Researcher: The target is a phosphopantetheine-binding protein from Nocardia, possibly one domain of it.
Target sequence: MANETPTFHIVRQRLSEVLQIDETAIEPEAMLLALPGVDSLRLVEVVVRVENDLGVSLLNQEESLLKVRTVADLADLAELTERSR
Starting nanobody: QVQLQESGGGLVQAGGSLRLSCAASGGTISRYNMGWFRQAPGKEREFVAASRWRYGSAYYADSVRGRFTISRDNAKNTVYLEMNSLKPEDTAVYYCAAVRPGSYGLEYPDQYDFWGQGTQVTVSS

Predicted starting complex, target first:
Amino acid sequence: MANETPTFHIVRQRLSEVLQIDETAIEPEAMLLALPGVDSLRLVEVVVRVENDLGVSLLNQEESLLKVRTVADLADLAELTERSR
Amino acid sequence: QVQLQESGGGLVQAGGSLRLSCAASGGTISRYNMGWFRQAPGKEREFVAASRWRYGSAYYADSVRGRFTISRDNAKNTVYLEMNSLKPEDTAVYYCAAVRPGSYGLEYPDQYDFWGQGTQVTVSS
């Protein structure tokens, strides 16, 4: 049974807004770099918005970010960071 | 502490199918992220497939996409790897791995806390 979290919904919403795509097109295992309209600057903007929404620091986690490939990876890193603070 | 045991390996002809099982004991894995990795002689261990519990989703290495399927049977505390259209290059020892939710980058072995001992799959041409 899928158990989407508030953090996942935040990540999906910010991706939808920044990339200007429907939230329904953003599946958990979708590759971030393959999403329509994506580029590196837009992904940084998404991360910044997620940081602000959750009150966490993500961009300074360079080693962790290198392991983030999918939407779900980003959401899981964000949630782990939120729970660790 | 979770202990994992793979089974279902064996010898199969190219084009054939096998289903590997990964039975867990010492803890319930229904809410764990699960992965399958493989290692051929003289090669580094490589990612095969992962099942992310939180989203009910799975993703696969490009080399197996469309041929392999990871699945779960929570009643049996077991994860499966269904392998179809097997090729000689799929020959390897297959390892099951597990980690609690909240981990990311599930294609990287260092993200996993628990490992099985492996099961040999040999695909003859």

Modeller: Structures and effects alike are computed, not measured: each effect comes from comparing how a structure prediction model rates the interfaces.

Researcher: Round one has two swaps in the nanobody's CDR3 loop, counting residues straight along the chain: aspartate in place of Glu107 and phenylalanine in place of Tyr108. Glu107 forms a salt bridge with the target's Arg69, and Tyr108 lies against the target's Lys67. Is the double variant predicted to bind more tightly than the starting design?

Modeller: Yes, more tightly, so both swaps carry forward and this becomes the incumbent. Asp107 keeps the salt bridge, though it now sits near the target's Asp73, a like charge. Phe108 reaches both Lys67 and Arg69. That broader aromatic contact may help, but the two swaps can't be separated.

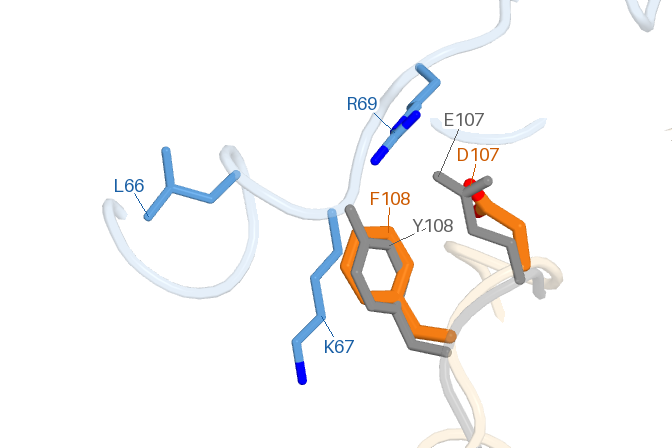
Phenylalanine in place of Tyr108 and aspartate in place of Glu107, with old side chains in gray, new ones in orange and the target's Leu66, Lys67 and Arg69 in blue. The close-ups each come from a single predicted structure, whose polar contacts are dashed; the discussion ignores those that don't recur across predictions.

Researcher: Next, alanine in place of Gly102 and tyrosine in place of Asp110, both in CDR3. Gly102 only grazes the target's Asp76 and Leu80, while Asp110 forms a salt bridge with the target's Lys67. Please excuse the basic question, but what does this pair do to predicted affinity?

Modeller: Reduces it, by a large margin, so the incumbent stays. The model can't place this variant reliably, so there are no new contacts to read. Tyrosine has no negative charge to offer Lys67, which may be part of the trouble.

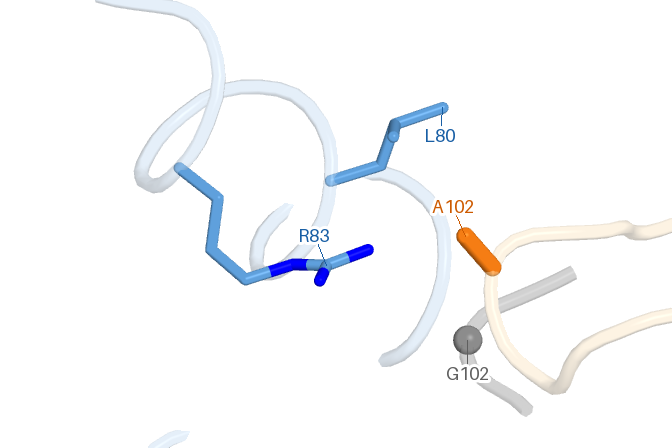
Alanine in place of Gly102, near the target's Leu80 and Arg83.

Researcher: Now a single swap in CDR2: asparagine in place of Ser57, which hydrogen-bonds to the target's Glu29 and rests against it. Is that likely to be harmful to binding?

Modeller: Yes, likely very harmful by the prediction, and the incumbent is unchanged. Again there is no dependable placement. Asparagine is also polar, so its larger size may be the problem, but the contacts can't confirm that.

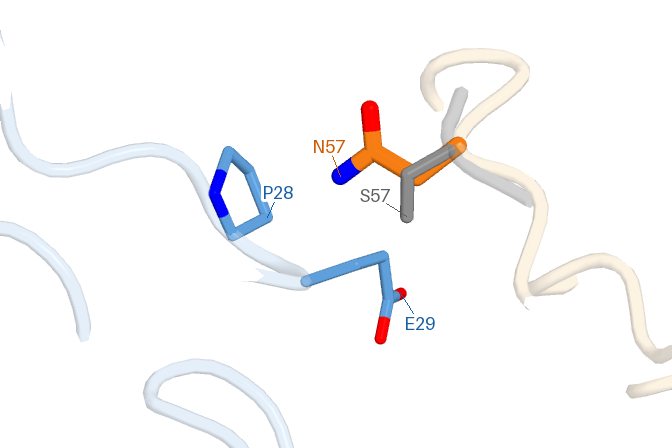
Asparagine in place of Ser57, laid onto the earlier design's pose beside the target's Pro28 and Glu29.

Researcher: Back to CDR3, with valine in place of Tyr104. The tyrosine hydrogen-bonds to the target's Ser64 and lies against Ser64, Lys67, Asp73, Leu77 and Leu80. Where is this variant predicted to stand relative to the incumbent?

Modeller: Behind it, so the swap is dropped. Val104 touches only Lys67, Val68 and Leu77 of the target. The backbone hydrogen bond from the binder's Gly105 to Asp73 disappears too. The likely reason is that valine is too small to cover the same surface and has no hydroxyl for Ser64.

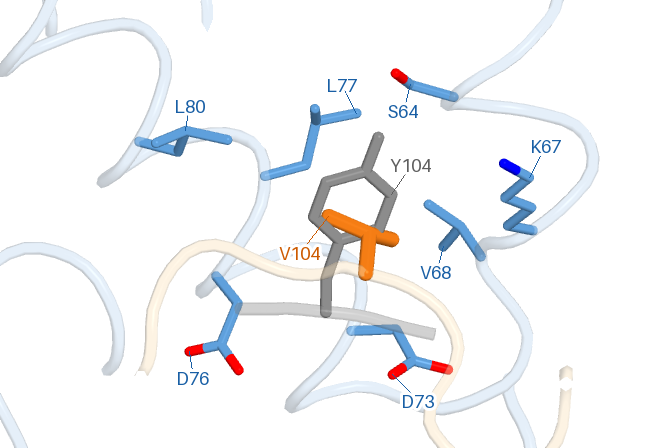
Valine in place of Tyr104, with the target's Ser64, Lys67, Val68, Asp73, Asp76, Leu77 and Leu80.

Researcher: Two swaps next: leucine in place of Arg52 in CDR2 and histidine in place of Phe108 in CDR3. Arg52 forms salt bridges with the target's Glu29, Asp73 and Asp76, hydrogen-bonds to Thr70 and touches Ala72. Phe108 lies against Lys67 and Arg69. Would the pair be a predicted gain or loss?

Modeller: A loss, and a large one; the incumbent holds. The model finds no pose worth trusting. Leucine can't answer three acidic residues as arginine does, which probably matters, though histidine's share is unknown.

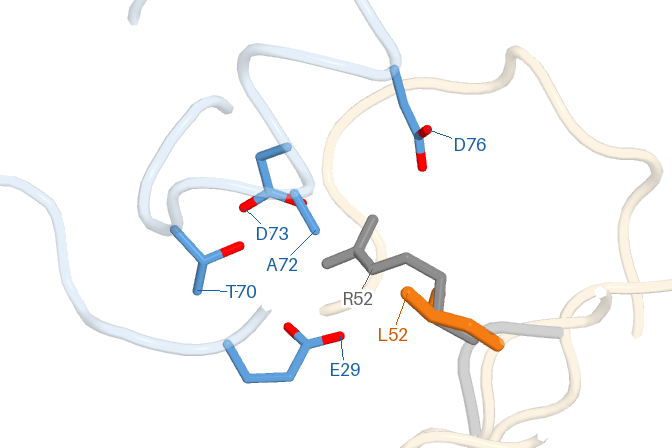
Leucine in place of Arg52, laid onto the earlier design's pose near the target's Glu29, Thr70, Ala72, Asp73 and Asp76.

Researcher: Then lysine in place of Tyr55 in CDR2, with valine in place of Gly105 in CDR3. Tyr55 touches the target's Glu4, Phe8, Pro28 and Ala72 and hydrogen-bonds to Asp76; Gly105 makes a backbone hydrogen bond to Asp73. If these were the only differences from the incumbent, would predicted binding remain the same?

Modeller: No, it would decrease sharply, and neither swap is kept. The pose is unreliable once more. Lysine gives up the aromatic ring that meets Phe8 and Pro28, a plausible cost, but valine at 105 may be equally to blame.

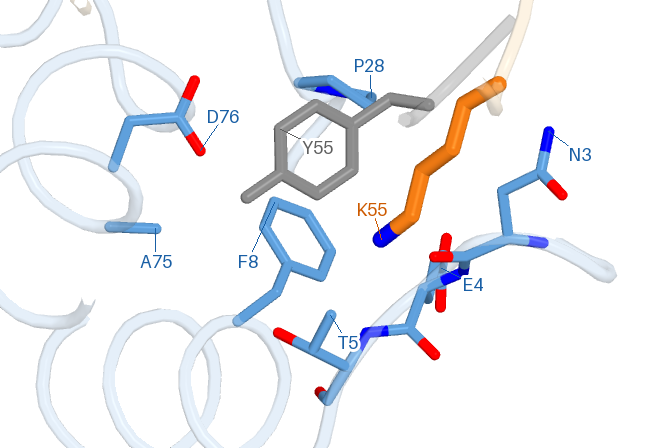
Lysine in place of Tyr55, laid onto the earlier design's pose near the target's Asn3, Glu4, Thr5, Phe8, Pro28, Ala75 and Asp76.

Researcher: Next come leucine in place of Gly102 and serine in place of Asp113, both in CDR3. Gly102 has only marginal contact with the target's Asp76 and Leu80, and Asp113 has no steady contact. Does this variant bind more tightly than the incumbent in the prediction?

Modeller: Yes, more tightly, and both swaps carry forward. Leu102 now reaches Asp76, Glu79, Leu80 and Arg83, while Ser113 still touches nothing steadily. The binder's Arg54 gains a salt bridge with Glu79, and Gly105 pairs backbone to backbone with Lys67. A greasy side chain where there was none probably helps, although the swaps came together.

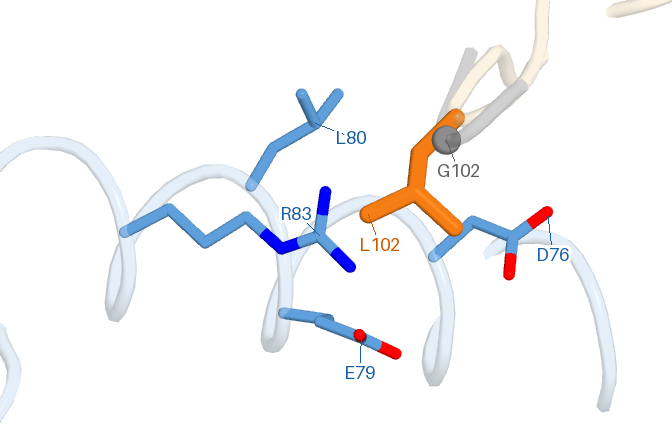
Leucine in place of Gly102, with the target's Asp76, Glu79, Leu80 and Arg83.

Researcher: On that new incumbent, leucine in place of Phe108, whose ring lies against the target's Lys67 and Arg69. What is this swap expected to do to affinity?

Modeller: Reduces it, so Phe108 stays. Leu108 has no steady contact, and the whole pose shifts: Leu102 loses Asp76, Glu79 and Leu80, while the binder's Trp53 picks up Asp76. Leucine lacks the aromatic face that phenylalanine offers those two positive side chains, a likely reason.

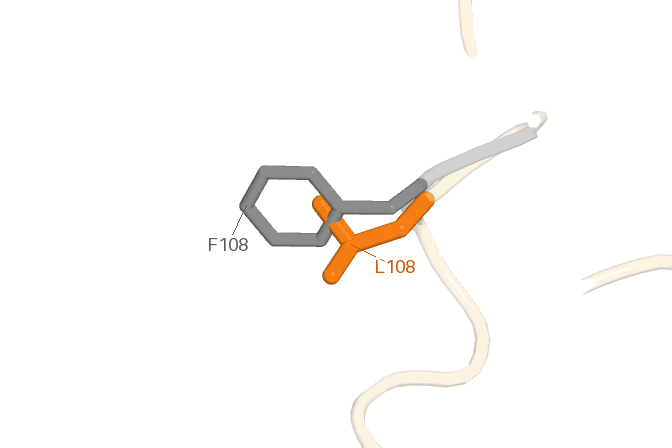
Leucine in place of Phe108, with the old binder laid onto the new pose and no target residue close enough to be drawn.

Researcher: Now glutamine in place of Trp53 in CDR2 and isoleucine in place of Leu102 in CDR3. Trp53 has no steady contact in the incumbent; Leu102 touches the target's Asp76, Glu79, Leu80 and Arg83. Is the pair likely to be harmful to binding?

Modeller: No, likely beneficial by the prediction, and both are carried forward. Ile102 touches the same four residues and Gln53 none steadily. Arg54 gains a salt bridge with Asp76 while Arg52 loses its own. These contacts don't really explain the improvement.

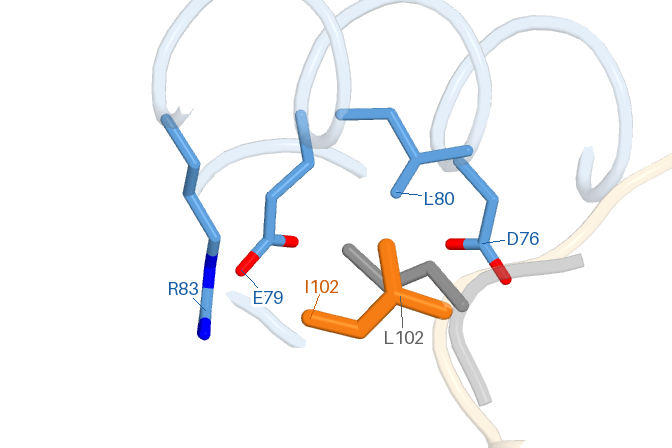
Isoleucine in place of Leu102, with the target's Asp76, Glu79, Leu80 and Arg83.

Researcher: A single CDR2 swap follows: arginine in place of Gly56, which has no steady target contact. Where does the model put it relative to the incumbent?

Modeller: Ahead, so arginine stays at 56. It makes no steady contact either; the visible change is a new backbone hydrogen bond from the binder's Ser103 to the target's Asp76. Extra positive charge may suit a target surface rich in acids, but the contacts don't prove it.

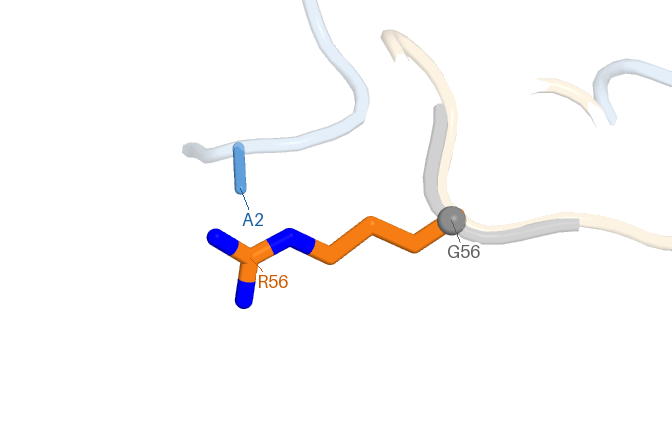
Arginine in place of Gly56, with the target's Ala2.

Researcher: Next, arginine in place of Tyr55. The tyrosine touches the target's Phe8, Pro28, Ala72 and Asp76 and hydrogen-bonds to Asp76. Would this be a predicted gain or loss?

Modeller: A loss, and a large one; Tyr55 remains. Arg55 does form a salt bridge with Asp76 and still touches Pro28 and Ala72, but contact with Phe8 goes, as does Ser103's backbone hydrogen bond. The new charge apparently doesn't repay the lost aromatic ring.

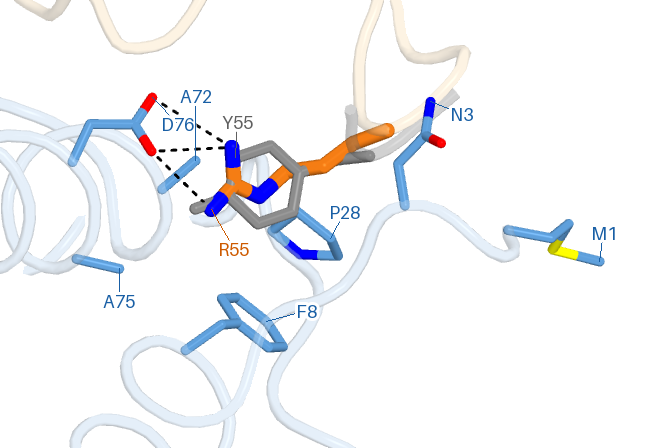
Arginine in place of Tyr55, with the target's Met1, Asn3, Phe8, Pro28, Ala72, Ala75 and Asp76.

Researcher: Then two CDR3 swaps: phenylalanine in place of Tyr104 and serine in place of Phe108. Tyr104 hydrogen-bonds to the target's Ser64 and covers Ser64, Lys67, Asp73, Leu77 and Leu80; Phe108 covers Lys67 and Arg69. Would predicted binding remain the same?

Modeller: No, it would decrease by a wide margin, so neither swap is kept. Phe104 touches the same residues but loses the hydrogen bond, and Ser108 has no steady contact. Serine is probably too small and polar to replace the ring, though the pair leaves the blame shared.

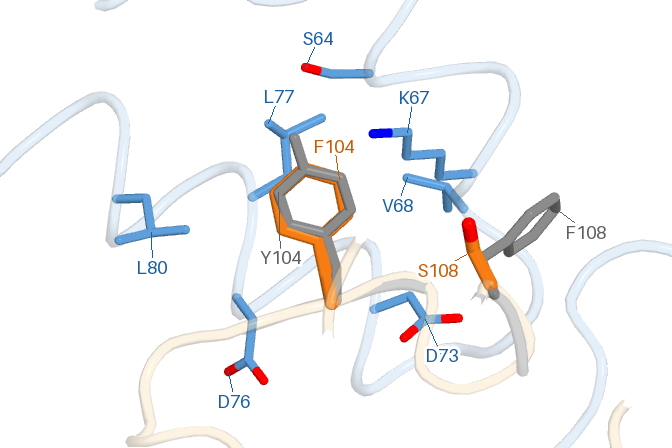
Phenylalanine in place of Tyr104 and serine in place of Phe108, with the target's Ser64, Lys67, Val68, Asp73, Asp76, Leu77 and Leu80.

Researcher: A related pair: phenylalanine in place of Tyr104 again, now with tyrosine in place of Phe108. The old residues have the contacts just described. Is this variant predicted to bind more tightly than the incumbent?

Modeller: No, less tightly, and the incumbent stands. Tyr108 keeps Lys67 and Arg69 and even adds a hydrogen bond to Arg69. Phe104 again lacks the one to Ser64, and Ser103's backbone bond to Asp76 is gone. Losing the hydroxyl at 104 may cost something, but the round doesn't isolate it.

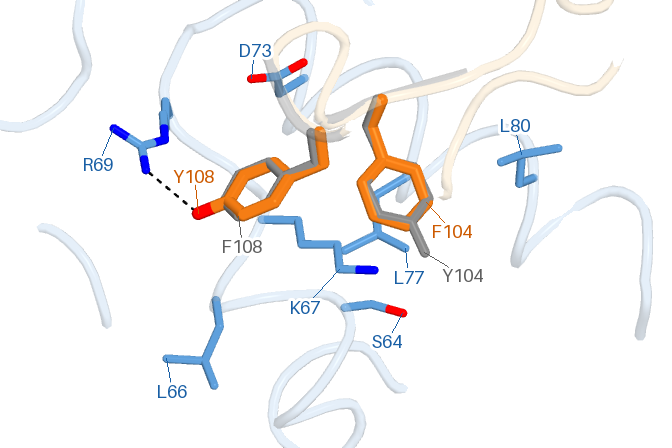
Phenylalanine in place of Tyr104 and tyrosine in place of Phe108, with the target's Ser64, Leu66, Lys67, Arg69, Asp73, Leu77 and Leu80.

Researcher: Now leucine in place of Ile102, with proline in place of Tyr104. Ile102 touches the target's Asp76, Glu79, Leu80 and Arg83, and Tyr104 has its usual broad contact plus the Ser64 hydrogen bond. What does the pair do to predicted affinity?

Modeller: Reduces it greatly; both swaps are dropped. Leu102 keeps all four neighbours, whereas Pro104 keeps only Lys67. The small, ringed but non-aromatic proline covers far less, which is the likelier cause, though not an isolated one.

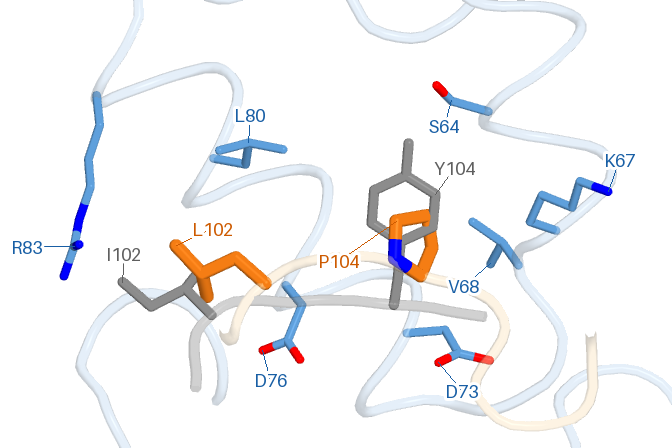
Leucine in place of Ile102 and proline in place of Tyr104, with the target's Ser64, Lys67, Val68, Asp73, Asp76, Leu80 and Arg83.

Researcher: Next, methionine in place of both Gly105 and Phe108. Gly105 hydrogen-bonds through its backbone to the backbone of the target's Lys67 and to Asp73; Phe108 lies against Lys67 and Arg69. Is this likely to be harmful?

Modeller: Yes, likely very harmful in the prediction, and the incumbent is untouched. No reliable pose emerges. A bulky side chain at 105 may disturb the close backbone contact, but methionine at 108 also removes an aromatic ring.

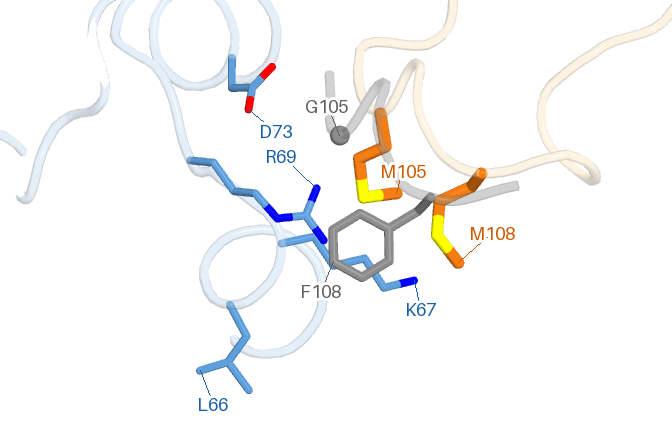
Methionine in place of Gly105 and of Phe108, with the target's Leu66, Lys67, Arg69 and Asp73.

Researcher: Then serine in place of both Gly105 and Asp107. Gly105 has the same backbone bonds, and Asp107 forms a salt bridge with the target's Arg69. Where is the variant expected to stand?

Modeller: Far behind the incumbent, so both swaps go. Ser105 hydrogen-bonds to Lys67's backbone through its side chain, but Gly105's backbone bonds are lost. Ser107 has only slight contact with Arg69. Serine carries no charge to hold that arginine, a probable part of the loss.

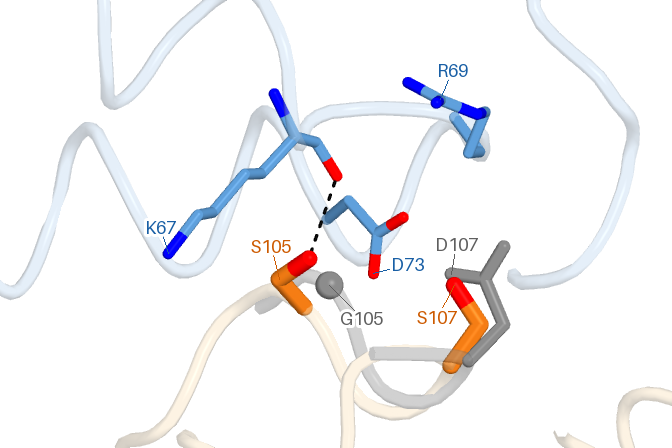
Serine in place of Gly105 and of Asp107, with the target's Lys67, Arg69 and Asp73.

Researcher: In CDR2, lysine in place of Arg54 and histidine in place of Tyr55. Arg54 touches the target's Thr5 and forms a salt bridge with Glu79, close to the like-charged Arg83. Tyr55 touches Phe8, Pro28, Ala72 and Asp76, with a hydrogen bond to Asp76. A predicted gain or loss?

Modeller: A large loss; the incumbent keeps both residues. Lys54 preserves its predecessor's contacts, and His55 preserves most, including the hydrogen bond. Histidine's smaller ring may fill the site less well, but the contacts hardly account for so large a drop.

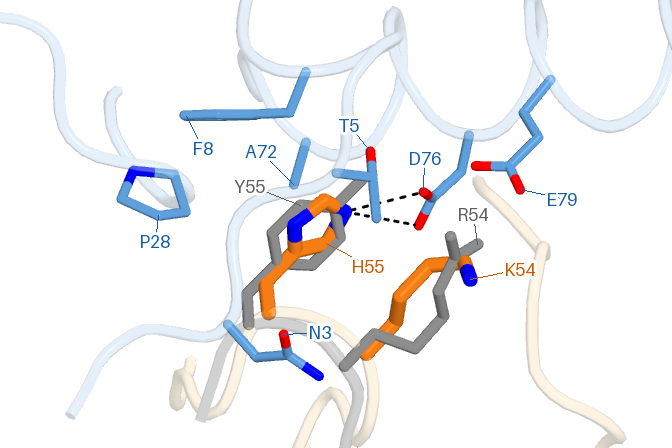
Histidine in place of Tyr55 and lysine in place of Arg54, with the target's Asn3, Thr5, Phe8, Pro28, Ala72, Asp76 and Glu79.

Researcher: And aspartate in place of Ser103, with glutamine in place of Leu106, both in CDR3? Ser103 makes a backbone hydrogen bond to the target's Asp76, and Leu106 has only faint contact with Asp73. Would predicted binding remain the same?

Modeller: No, it would decrease sharply, and neither swap is adopted. The model gives no dependable pose. Aspartate would bring negative charge towards Asp76, a plausible source of repulsion, but glutamine's part is unresolved.

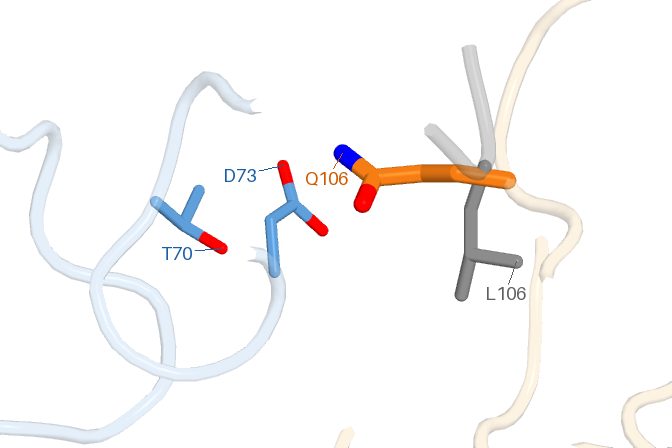
Glutamine in place of Leu106, with the target's Thr70 and Asp73.

Researcher: Which design stands as the overall best?

Modeller: The one that took arginine at 56, with Gln53, Ile102, Asp107, Phe108 and Ser113 already in place. It is predicted to be far better than the start.
Best design: QVQLQESGGGLVQAGGSLRLSCAASGGTISRYNMGWFRQAPGKEREFVAASRQRYRSAYYADSVRGRFTISRDNAKNTVYLEMNSLKPEDTAVYYCAAVRPISYGLDFPDQYSFWGQGTQVTVSS

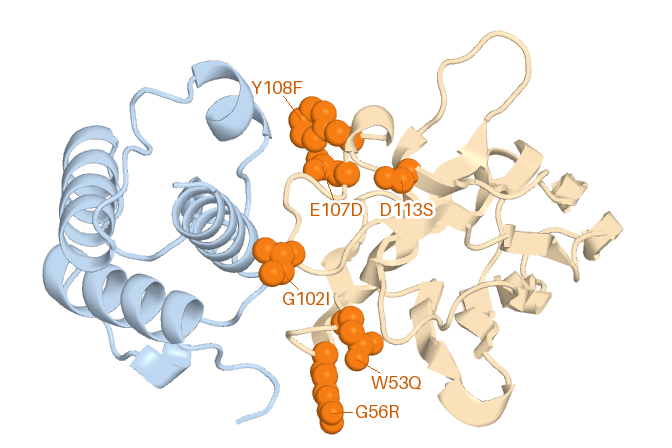
The whole complex, target in pale blue and binder in pale orange, with the side chains that differ from the start as orange spheres.

Researcher: So what does this target want from a binder?

Modeller: The predictions favor a large aromatic residue with a hydroxyl at 104: valine alone is worse there, and phenylalanine and proline fall short in pairs. They favor tyrosine at 55, where arginine alone fails badly, and phenylalanine at 108, where leucine alone is worse. Ser57 is best left small, since asparagine alone is very costly.

Other lessons are less certain because swaps came together. Arginines at 52 and 54 suit the target's acidic Glu29, Asp73 and Glu79, while acids at 107 and 110 suit its Arg69 and Lys67. Glycine looks preferable at 105, as valine, methionine and serine all appear in much weaker pairs. A greasy leucine or isoleucine at 102 seems welcome beside Leu80. Arginine at 56 helps on its own, for reasons the contacts leave open. What to avoid, then, is shrinking the aromatic residues, dropping charges that meet an opposite partner, or adding bulk at 57 and probably 105.